# A nanobody interface with Thorsellia DNA polymerase III subunit theta

Target, DNA polymerase III subunit theta from Thorsellia: MKTEHNLAKLDTIAQQKLQVDMAASSVAYHEKYQQFVNLAEVSRNQPPELQSYFMERLDYYRQLSQTIGVLESIED

Starting binder, a 119-residue nanobody (VHH): QVQLVESGGGLVQAGGSLRLSCAASGISVSLSIVGWYRQAPGKERELVAGISIDGIVIYYADSVKGRFTISRDNAKNTVYLQMNSLKPEDTAVYYCAAQSLSRSPKLYWGQGTQVTVSS

Structure prediction before any mutation:
């Protein structure tokens, strides 16, 4: 995974956003299932320029998470 | 139990096309961030294409832009990688990976499918 240092590489912004989305969805999952998560630490670990994007995605995943028990079809 | 099963790999001549499939069970691809990764011998695994849960963010590595397309068929719970204009340097084992909002947040991995592009 090459989100790591080749600073200012423009083609890594979408890759970084995917990783930020993964972090945000993880936080929303932990919150829904009452598992510990240190939101401040997760946010600090995101690229500084994507921290507001992280919060936006977190809000989205929090809302989606609230509907999963009604809409999610988990086999098994 | 989460299971991702890749298929569609094989031997193809340069300039050819393949479509890889990743059939999922135990998770819903409609609630997953999904990526296709590849790993050539002696190289690190690299993300070549990825798609967010809502599809708003789509990533392609520079080396595959314009040639590869990631897509999902939610009704079949399957993710695809359409690979066109294949080059010998695309030779690798291709893996799908997913992180689902409805499961413990980690990447679940398939076993991989071999793609070999001959010149």
């Amino acid at each position: 995974m090459k989100t790591e240092h080749n600073l200012a590489k423009l083609d890594t912004i979408a890759q970084q956003k995917l990783q930020v989305d993964m972090a945000a969805s993880s936080v929303a999952y932990h919150e829904k299932y009452q598992q510990f998560v240190n939101l401040a630490e997760v946010s600090r670990n995101q690229p500084p320029e994507l921290q507001s994007y992280f919060m936006e995605r977190l809000d989205y995943y929090r809302q989606l998470s609230q509907t999963i028990g009604v809409l999610e079809s988990i086999e098994d | 139990q989460v299971q991702l099963v890749e298929s569609g790999g094989g031997l193809v001549q340069a300039g050819g096309s393949l479509r890889l499939s990743c059939a999922a069970s135990g998770i819903s691809v409609s609630l997953s961030i999904v990526g296709w990764y590849r790993q050539a011998p002696g190289k690190e695994r690299e993300l070549v294409a990825g798609i967010s849960i809502d599809g708003i963010v789509i990533y392609y590595a520079d080396s595959v832009k314009g040639r590869f397309t990631i897509s999902r068929d939610n009704a079949k719970n399957t993710v695809y990688l359409q690979m066109n204009s294949l080059k010998p340097e695309d030779t690798a084992v291709y893996y799908c990976a997913a992180q689902s909002l409805s499961r413990s947040p980690k990447l679940y991995w398939g076993q991989g499918t071999q793609v070999t592009v001959s010149s």

The site is largely helical, spanning target residues Ala14 to Tyr33 and Tyr53 to Ile68. The binder meets it with its three variable loops (CDR1, CDR2 and CDR3) and part of its framework. Numbering is sequential along each chain and follows no antibody scheme. Every structure and binding outcome described here is computed, not measured.

Each candidate is made from the best design so far, which is initially the starting binder.

## Polar contacts and packing in CDR3 and CDR2

The prediction for Q99F/P105F is that binding is sharply down. In the binder's CDR3, Gln99 lies against target Met22 and hydrogen-bonds to its backbone and to target Ser25, while Pro105 rests on target Ser26, Tyr29 and His30. The candidate has no reliable modelled placement. Phenylalanine cannot make glutamine's side-chain hydrogen bonds or restrain a loop as proline does, so either replacement could be responsible.

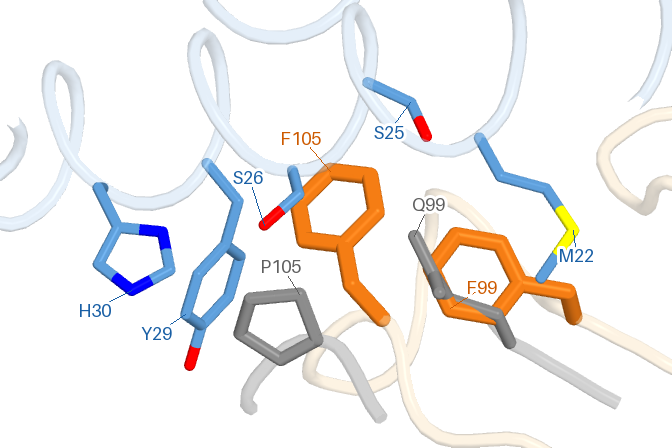
Q99F/P105F near target Met22, Ser25, Ser26, Tyr29 and His30, with old side chains gray, new ones orange and target residues blue. In every panel, a dashed line is a polar contact in that particular model; the text counts only contacts that most of the models share.

As a result of I51V/D54Y, predicted affinity decreases greatly. In CDR2, binder Ile51 only grazes target Leu18, whereas binder Asp54 forms a salt bridge with target Arg57 and leans on target Tyr60. No dependable complex emerges. Losing the charge pair is the likelier cause, although the two replacements are not tested separately.

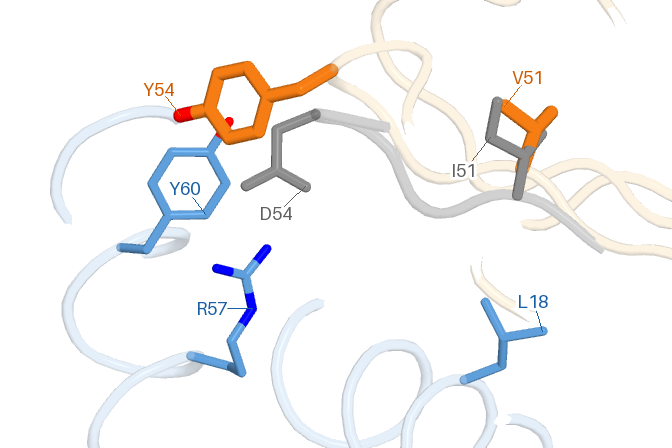
I51V/D54Y laid onto the earlier design's pose, with target Leu18, Arg57 and Tyr60.

Introducing I53K/L101W brings a large decline in modelled binding. Binder Ile53 in CDR2 contacts target Tyr61, and binder Leu101 in CDR3 sits among target Ser25, Tyr61, Leu64 and Ile68. The new contacts are uncertain, but lysine may bring an unpaired charge to this mostly nonpolar patch, and tryptophan may crowd it.

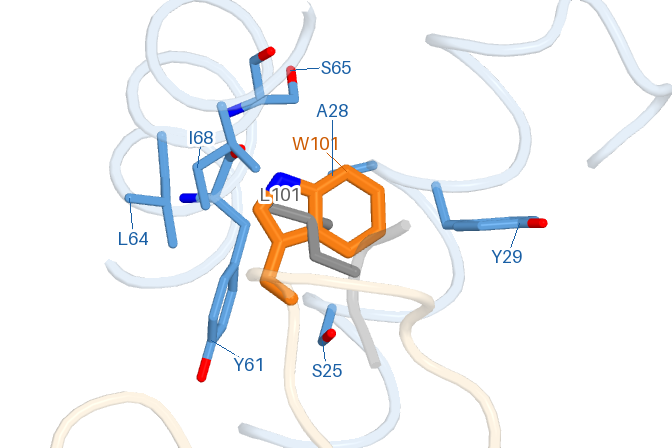
L101W among target Ser25, Tyr29, Tyr61, Leu64 and Ile68.

For D54I/Y59G, the computed call is weakened binding relative to the best design so far. Isoleucine cannot keep binder Asp54's salt bridge to target Arg57, and glycine removes the CDR2 ring, Tyr59, that covers target Ala14, Gln15 and Leu18. The candidate cannot be placed with confidence, and both losses may contribute.

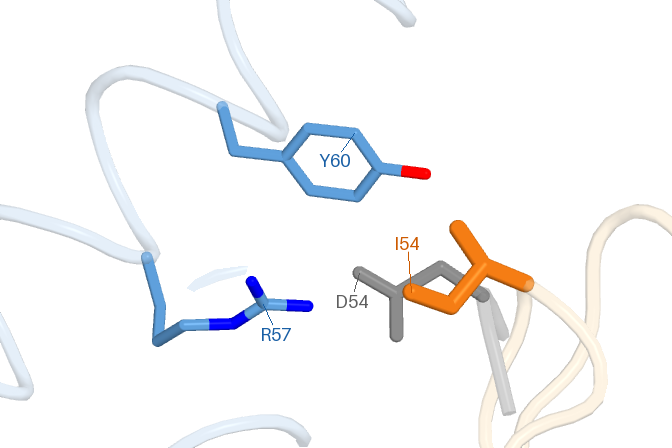
D54I overlaid on the earlier design's pose, beside target Arg57 and Tyr60.

## CDR1 and the edge of CDR3

Benchmarked against the best design so far, L31E/S102W ranks far lower for predicted binding. Binder Leu31 in CDR1 lies against target Leu64 and Ile68, while binder Ser102 in CDR3 brushes target Tyr29, Ile68 and Glu72. The resulting arrangement is unresolved. A carboxylate is plausibly a poor partner for two aliphatic side chains, and tryptophan needs much more room than serine.

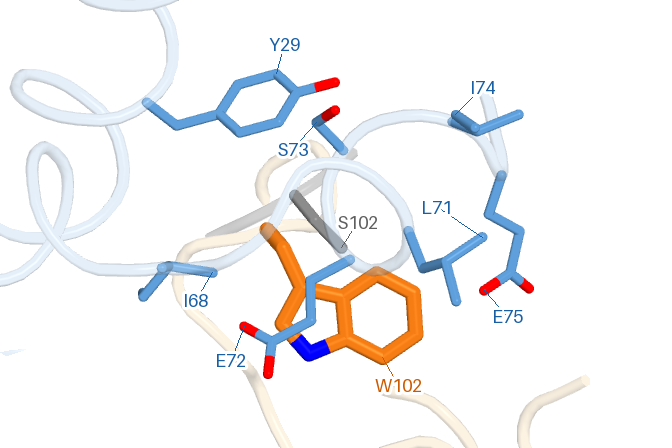
S102W with target Tyr29, Ile68 and the stretch from Leu71 to Glu75.

Modelled binding after I33P is far worse than that of the best design so far. Binder Ile33 in CDR1 sits against target Asp21 and Met22, and the proline candidate has no well-defined position on the target. Proline removes a backbone NH and restricts the chain's geometry, so the cost could reflect a distorted loop as well as lost packing.

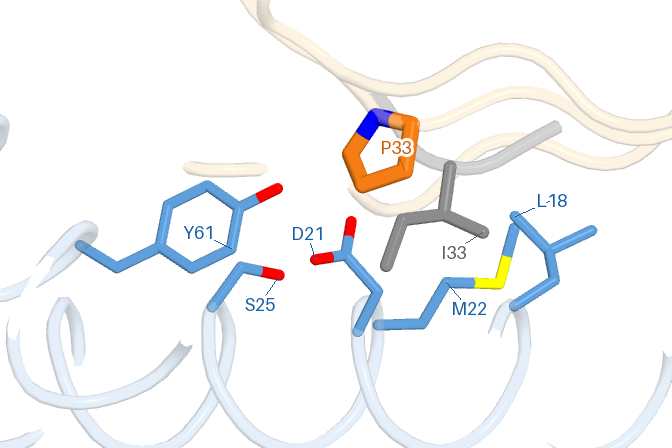
I33P near target Leu18, Asp21, Met22, Ser25 and Tyr61.

## CDR2 and CDR3 along the target helices

The prediction for Y59S/L101I is that binding is down. Binder Ser59 keeps the contact with target Ala14 but loses the tyrosine's contacts with target Gln15 and Leu18. Binder Ile101 still meets target Tyr61, Leu64 and Ile68 but no longer Ser25. A shorter side chain at one position and a differently branched one at the other appear to thin the packing.

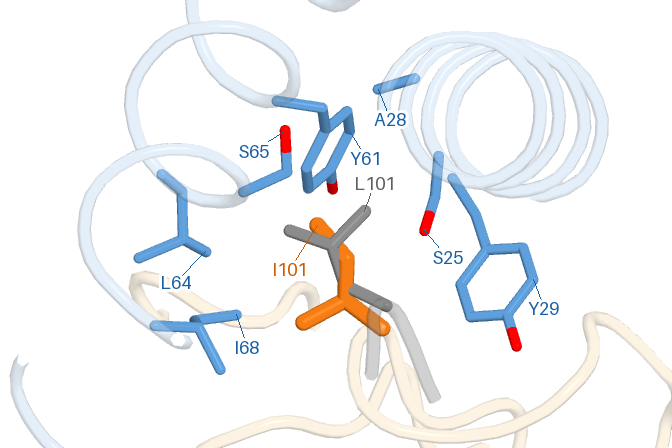
L101I among target Ser25, Tyr61, Leu64 and Ile68.

As a result of Y59L/Q99M, expected affinity decreases steeply, and no trustworthy pose is found. Leucine lacks the flat ring that binder Tyr59 lays over target Ala14, Gln15 and Leu18. Methionine resembles binder Gln99 in size but cannot reproduce its hydrogen bonds to target Met22 and Ser25. Hydrophobic bulk alone seems insufficient at one or both positions.

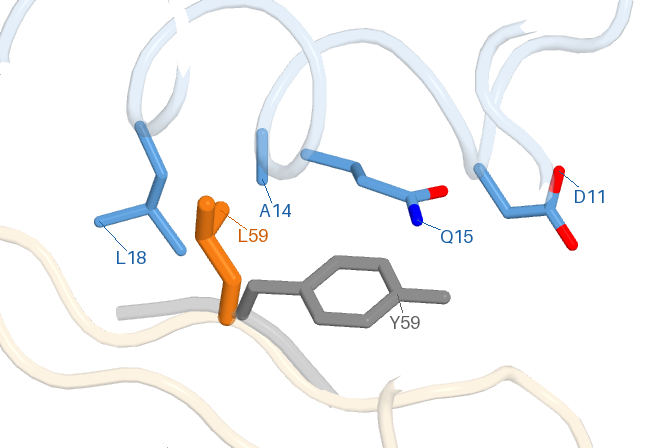
Y59L laid onto the earlier design's pose, with target Asp11, Ala14, Gln15 and Leu18.

Introducing I53L/D54F gives a severe decline in predicted binding. The first replacement reshapes the binder side chain touching target Tyr61, and the second removes the charge paired with target Arg57. The candidate's contacts cannot be established, but the outcome resembles those of the other candidates that trade binder Asp54 for a bulky neutral residue.

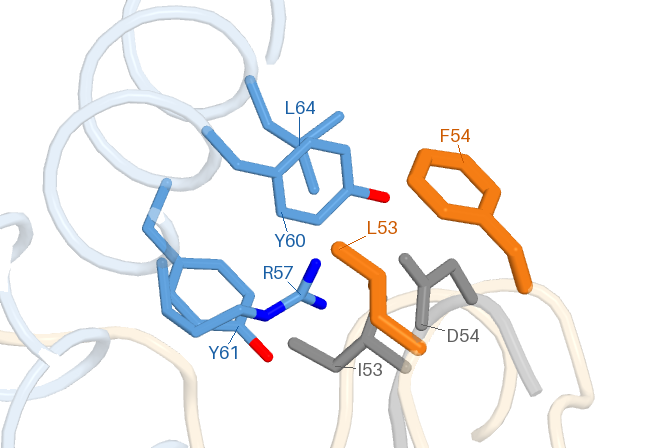
I53L/D54F overlaid on the earlier design's pose, with target Arg57, Tyr60, Tyr61 and Leu64.

For L107S, the computed call is greatly weakened binding. Binder Leu107 in CDR3 rests on target Met22, which binder Ile33 and Gln99 also touch. With serine there, the complex is not confidently modelled. A small polar side chain probably leaves the methionine poorly covered, although the leucine may also support its own loop.

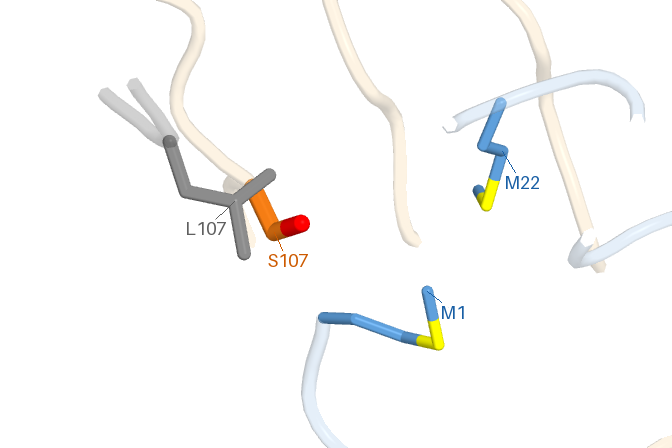
L107S with target Met1 and Met22.

Benchmarked against the best design so far, I53L/Y59L ranks lower for modelled binding. These CDR2 replacements alter the side chains facing target Tyr61 and target Ala14, Gln15 and Leu18, and they leave the pose uncertain. Binder Asp54 and Gln99 are both retained, which suggests that at least one of the leucines carries a cost of its own.

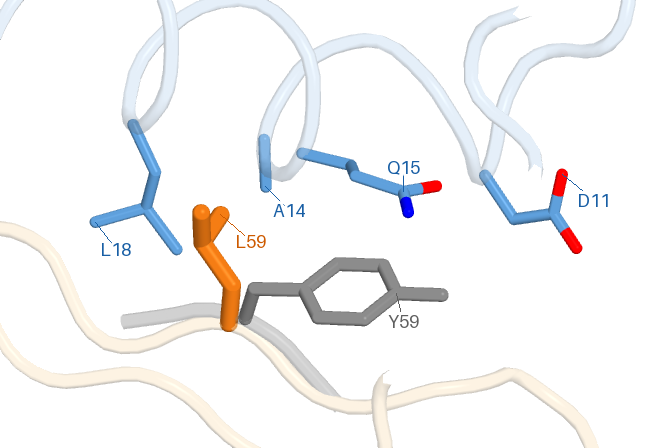
Y59L superimposed on the earlier design's pose, near target Ala14, Gln15 and Leu18.

Predicted binding after S100N/L101R is better than that of the best design so far, until now the starting binder. Binder position 100 has no stable target contact before or after. Binder Arg101 keeps the leucine's contact with target Ile68, exchanges target Ser25, Tyr61 and Leu64 for Ala28 and Tyr29, and hydrogen-bonds to target Ser65 and the Ala28 backbone. Its long stem and polar tip plausibly suit this mixed surface, though its effect is not isolated.

Elsewhere, binder Leu47 gains contact with target Leu18 and binder Ile53 with target Leu64, while binder Val57 loses target Lys17 and Leu18. Both replacements are carried forward.

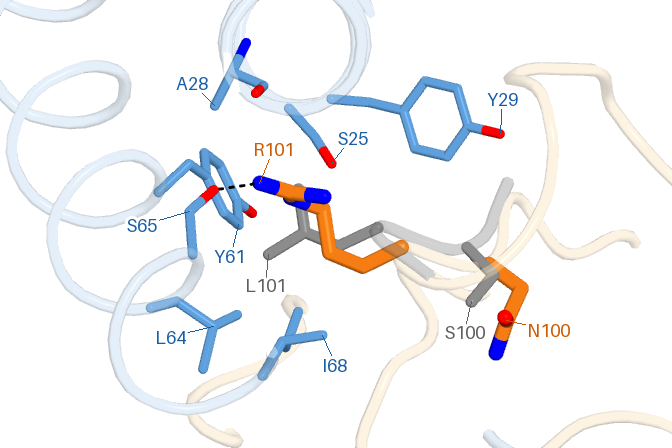
S100N/L101R with target Ala28, Tyr29, Tyr61, Leu64, Ser65 and Ile68.

## CDR2 opposite target Asp21, Tyr53 and Arg57

The prediction for V57T is that binding is essentially flat. Binder Val57 now has no persistent target contact, and the similarly sized threonine adds a hydrogen bond to target Tyr53. That bond may only repay the cost of taking polar groups out of water. The replacement is not adopted here.

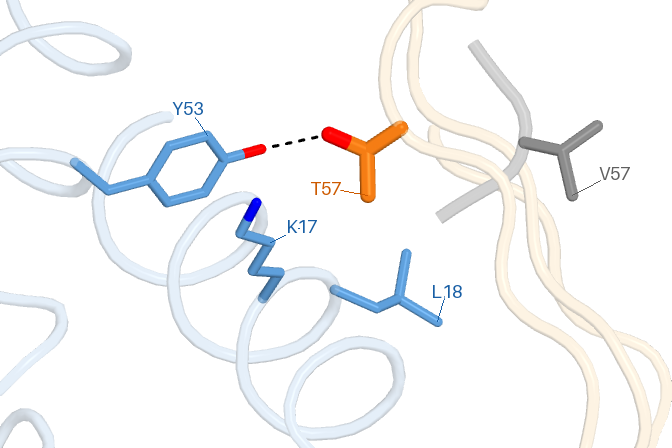
V57T with the old binder laid onto the new pose, beside target Lys17, Leu18 and Tyr53.

As a result of S28L/D54G, computed affinity decreases sharply, with no reliable placement. Binder Ser28 in CDR1 makes no lasting target contact, so suspicion falls mainly on the loss of binder Asp54. Glycine can neither pair with target Arg57 nor offer a side chain to target Tyr60, and it may loosen CDR2.

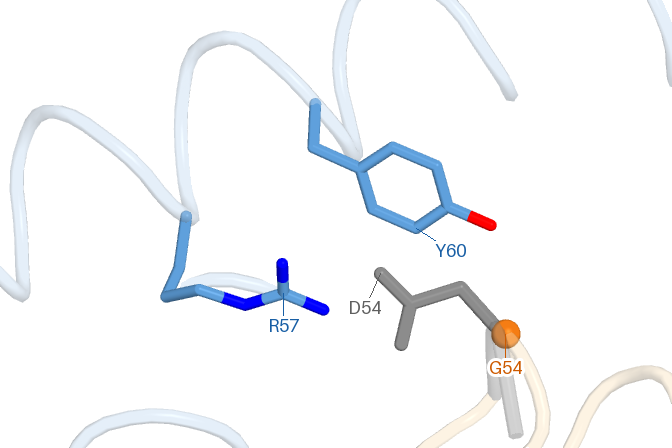
D54G laid onto the earlier design's pose, with target Arg57 and Tyr60.

Introducing I58T yields an improvement in predicted binding. At this stage binder Ile58 lies against target Lys17, Leu18 and Asp21, whereas Thr58 has no consistent target contact. Binder Ser52, however, gains hydrogen bonds to target Asp21, Arg57 and Tyr61, while binder Leu31 loses its packing against target Leu64. The smaller, more polar residue may let CDR2 settle into a position that allows these bonds. I58T joins S100N/L101R in the best design so far.

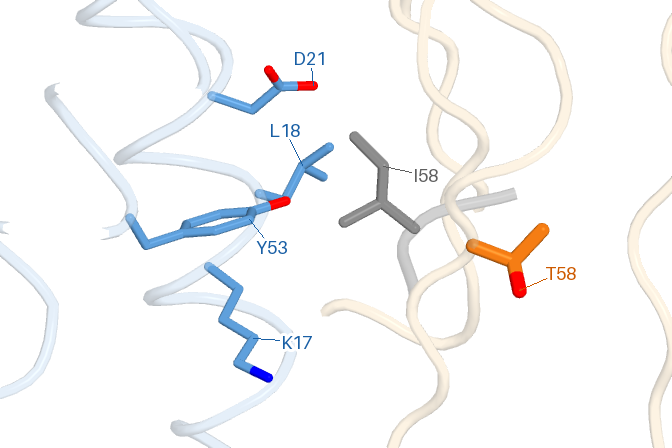
I58T near target Lys17, Leu18, Asp21 and Tyr53.

For S52R/Y59R, the computed call is much weaker binding. Binder Ser52 holds the new hydrogen bonds, and binder Tyr59 now covers target Lys17, Leu18 and Asp21 while hydrogen-bonding to target Asp21 and Tyr53. The candidate has no settled pose. Although arginine could pair with target Asp21, these long cationic side chains may crowd the network or be repelled by target Lys17 and Arg57.

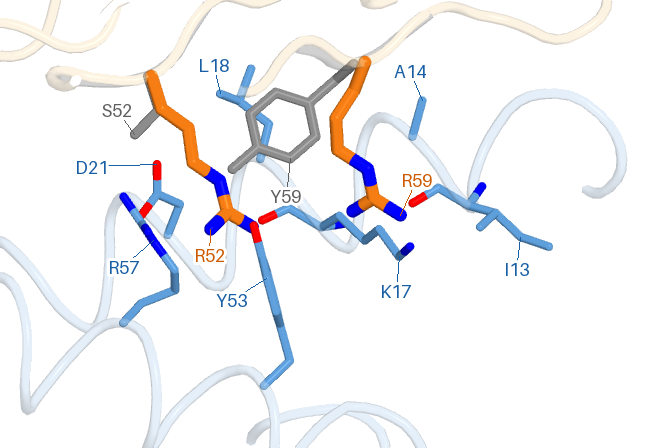
S52R/Y59R overlaid on the earlier design's pose, with target Lys17, Leu18, Asp21, Tyr53 and Arg57.

Benchmarked against the best design so far, which now contains Thr58, V57T ranks higher for predicted binding and is carried forward. Valine and threonine both merely skim target Tyr53 and Arg57, so the contacts do not explain the gain. The same replacement is neutral beside binder Ile58, suggesting that its value depends on its neighbour.

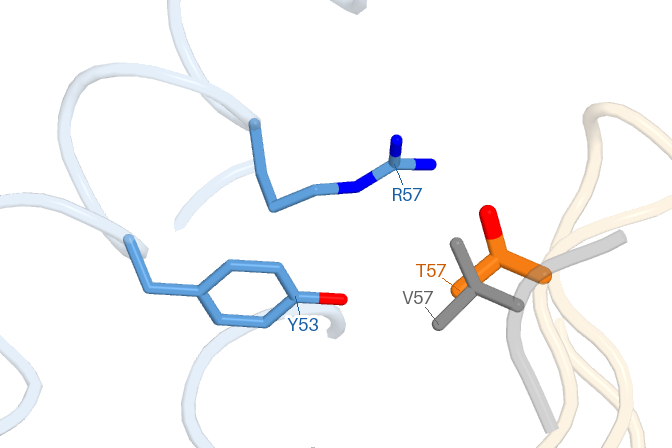
V57T beside target Tyr53 and Arg57.

## Loop contacts from target Arg57 to Ile68

Modelled binding after D54M/R101K is far worse than that of the best design so far, and the pose is indeterminate. Methionine removes the binder's salt bridge to target Arg57. Lysine preserves the charge of binder Arg101 but lacks its broad guanidinium group, and may fail to bridge target Ala28 and Ser65. Since other candidates lacking Asp54 also fare poorly, lysine's share of the loss is unknown.

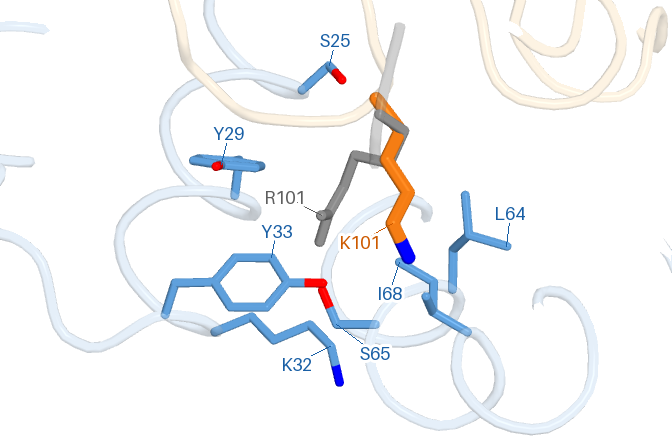
R101K laid onto the earlier design's pose, with target Tyr29, Lys32, Tyr33, Ser65 and Ile68.

The prediction for L31P is that binding is steeply down. Binder Leu31 by now makes only a glancing contact with target Leu64, yet the proline candidate cannot be placed reliably. So little lost packing hardly accounts for the result, and a change in the CDR1 backbone is a more plausible cause.

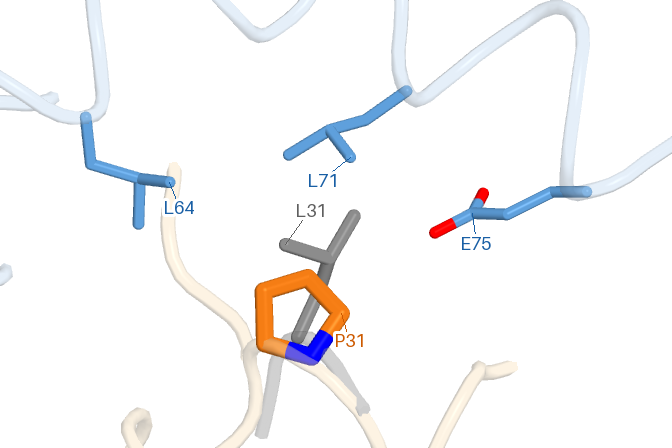
L31P overlaid on the earlier design's pose, with target Leu64, Leu71 and Glu75.

## The whole interface

The best design overall carries V57T/I58T/S100N/L101R. It ranks far above the starting binder for predicted binding, and its interface is modelled with confidence.

Final sequence: QVQLVESGGGLVQAGGSLRLSCAASGISVSLSIVGWYRQAPGKERELVAGISIDGITTYYADSVKGRFTISRDNAKNTVYLQMNSLKPEDTAVYYCAAQNRSRSPKLYWGQGTQVTVSS

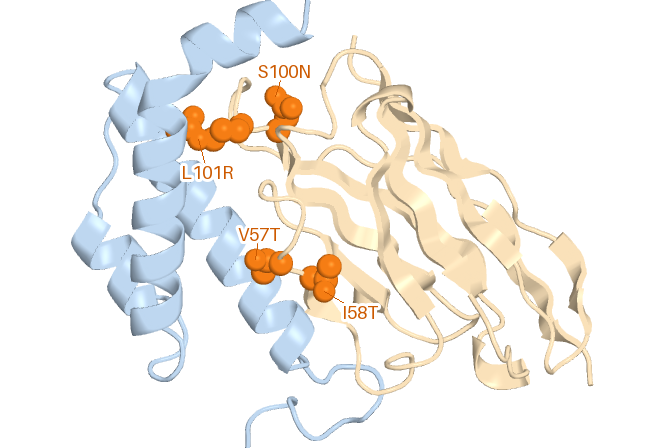
The final complex, with the target pale blue, the binder pale orange and the side chains that differ from the start as orange spheres.

In CDR2, the predictions favor compact polar residues flanked by packing groups. Binder Ser52 hydrogen-bonds to target Asp21, Arg57 and Tyr61, and binder Asp54 supplies a negative charge opposite target Arg57. Aliphatic binder Ile53 covers target Tyr61 and Leu64, while binder Tyr59 offers both a ring and hydrogen bonding to the patch formed by target Lys17, Leu18, Asp21 and Tyr53. Threonine is favored at binder position 58 and, with that in place, at 57, although neither contributes much direct contact.

In CDR3, the favored design has arginine at 101, tested only together with Asn100, reaching target Ala28 and Ser65, and proline at 105 against target Ser26, Tyr29 and His30. Target Met22 is best served by hydrophobic binder Ile33 and Leu107 and by the amide of binder Gln99, which bonds to its backbone. The binder's framework extends the interface through Leu47 on target Ala14, Gln15 and Leu18, and Glu44 on target Ala8.

The predictions argue most directly against proline at binder positions 31 and 33 and serine at 107. On the evidence of paired replacements only, they also disfavor removing the charge at 54, the tyrosine at 59 or the amide at 99, and placing arginine at both 52 and 59. Overall, they favor a binder that keeps its nonpolar packing and meets the target's polar groups with well-placed hydrogen bonds and a salt bridge.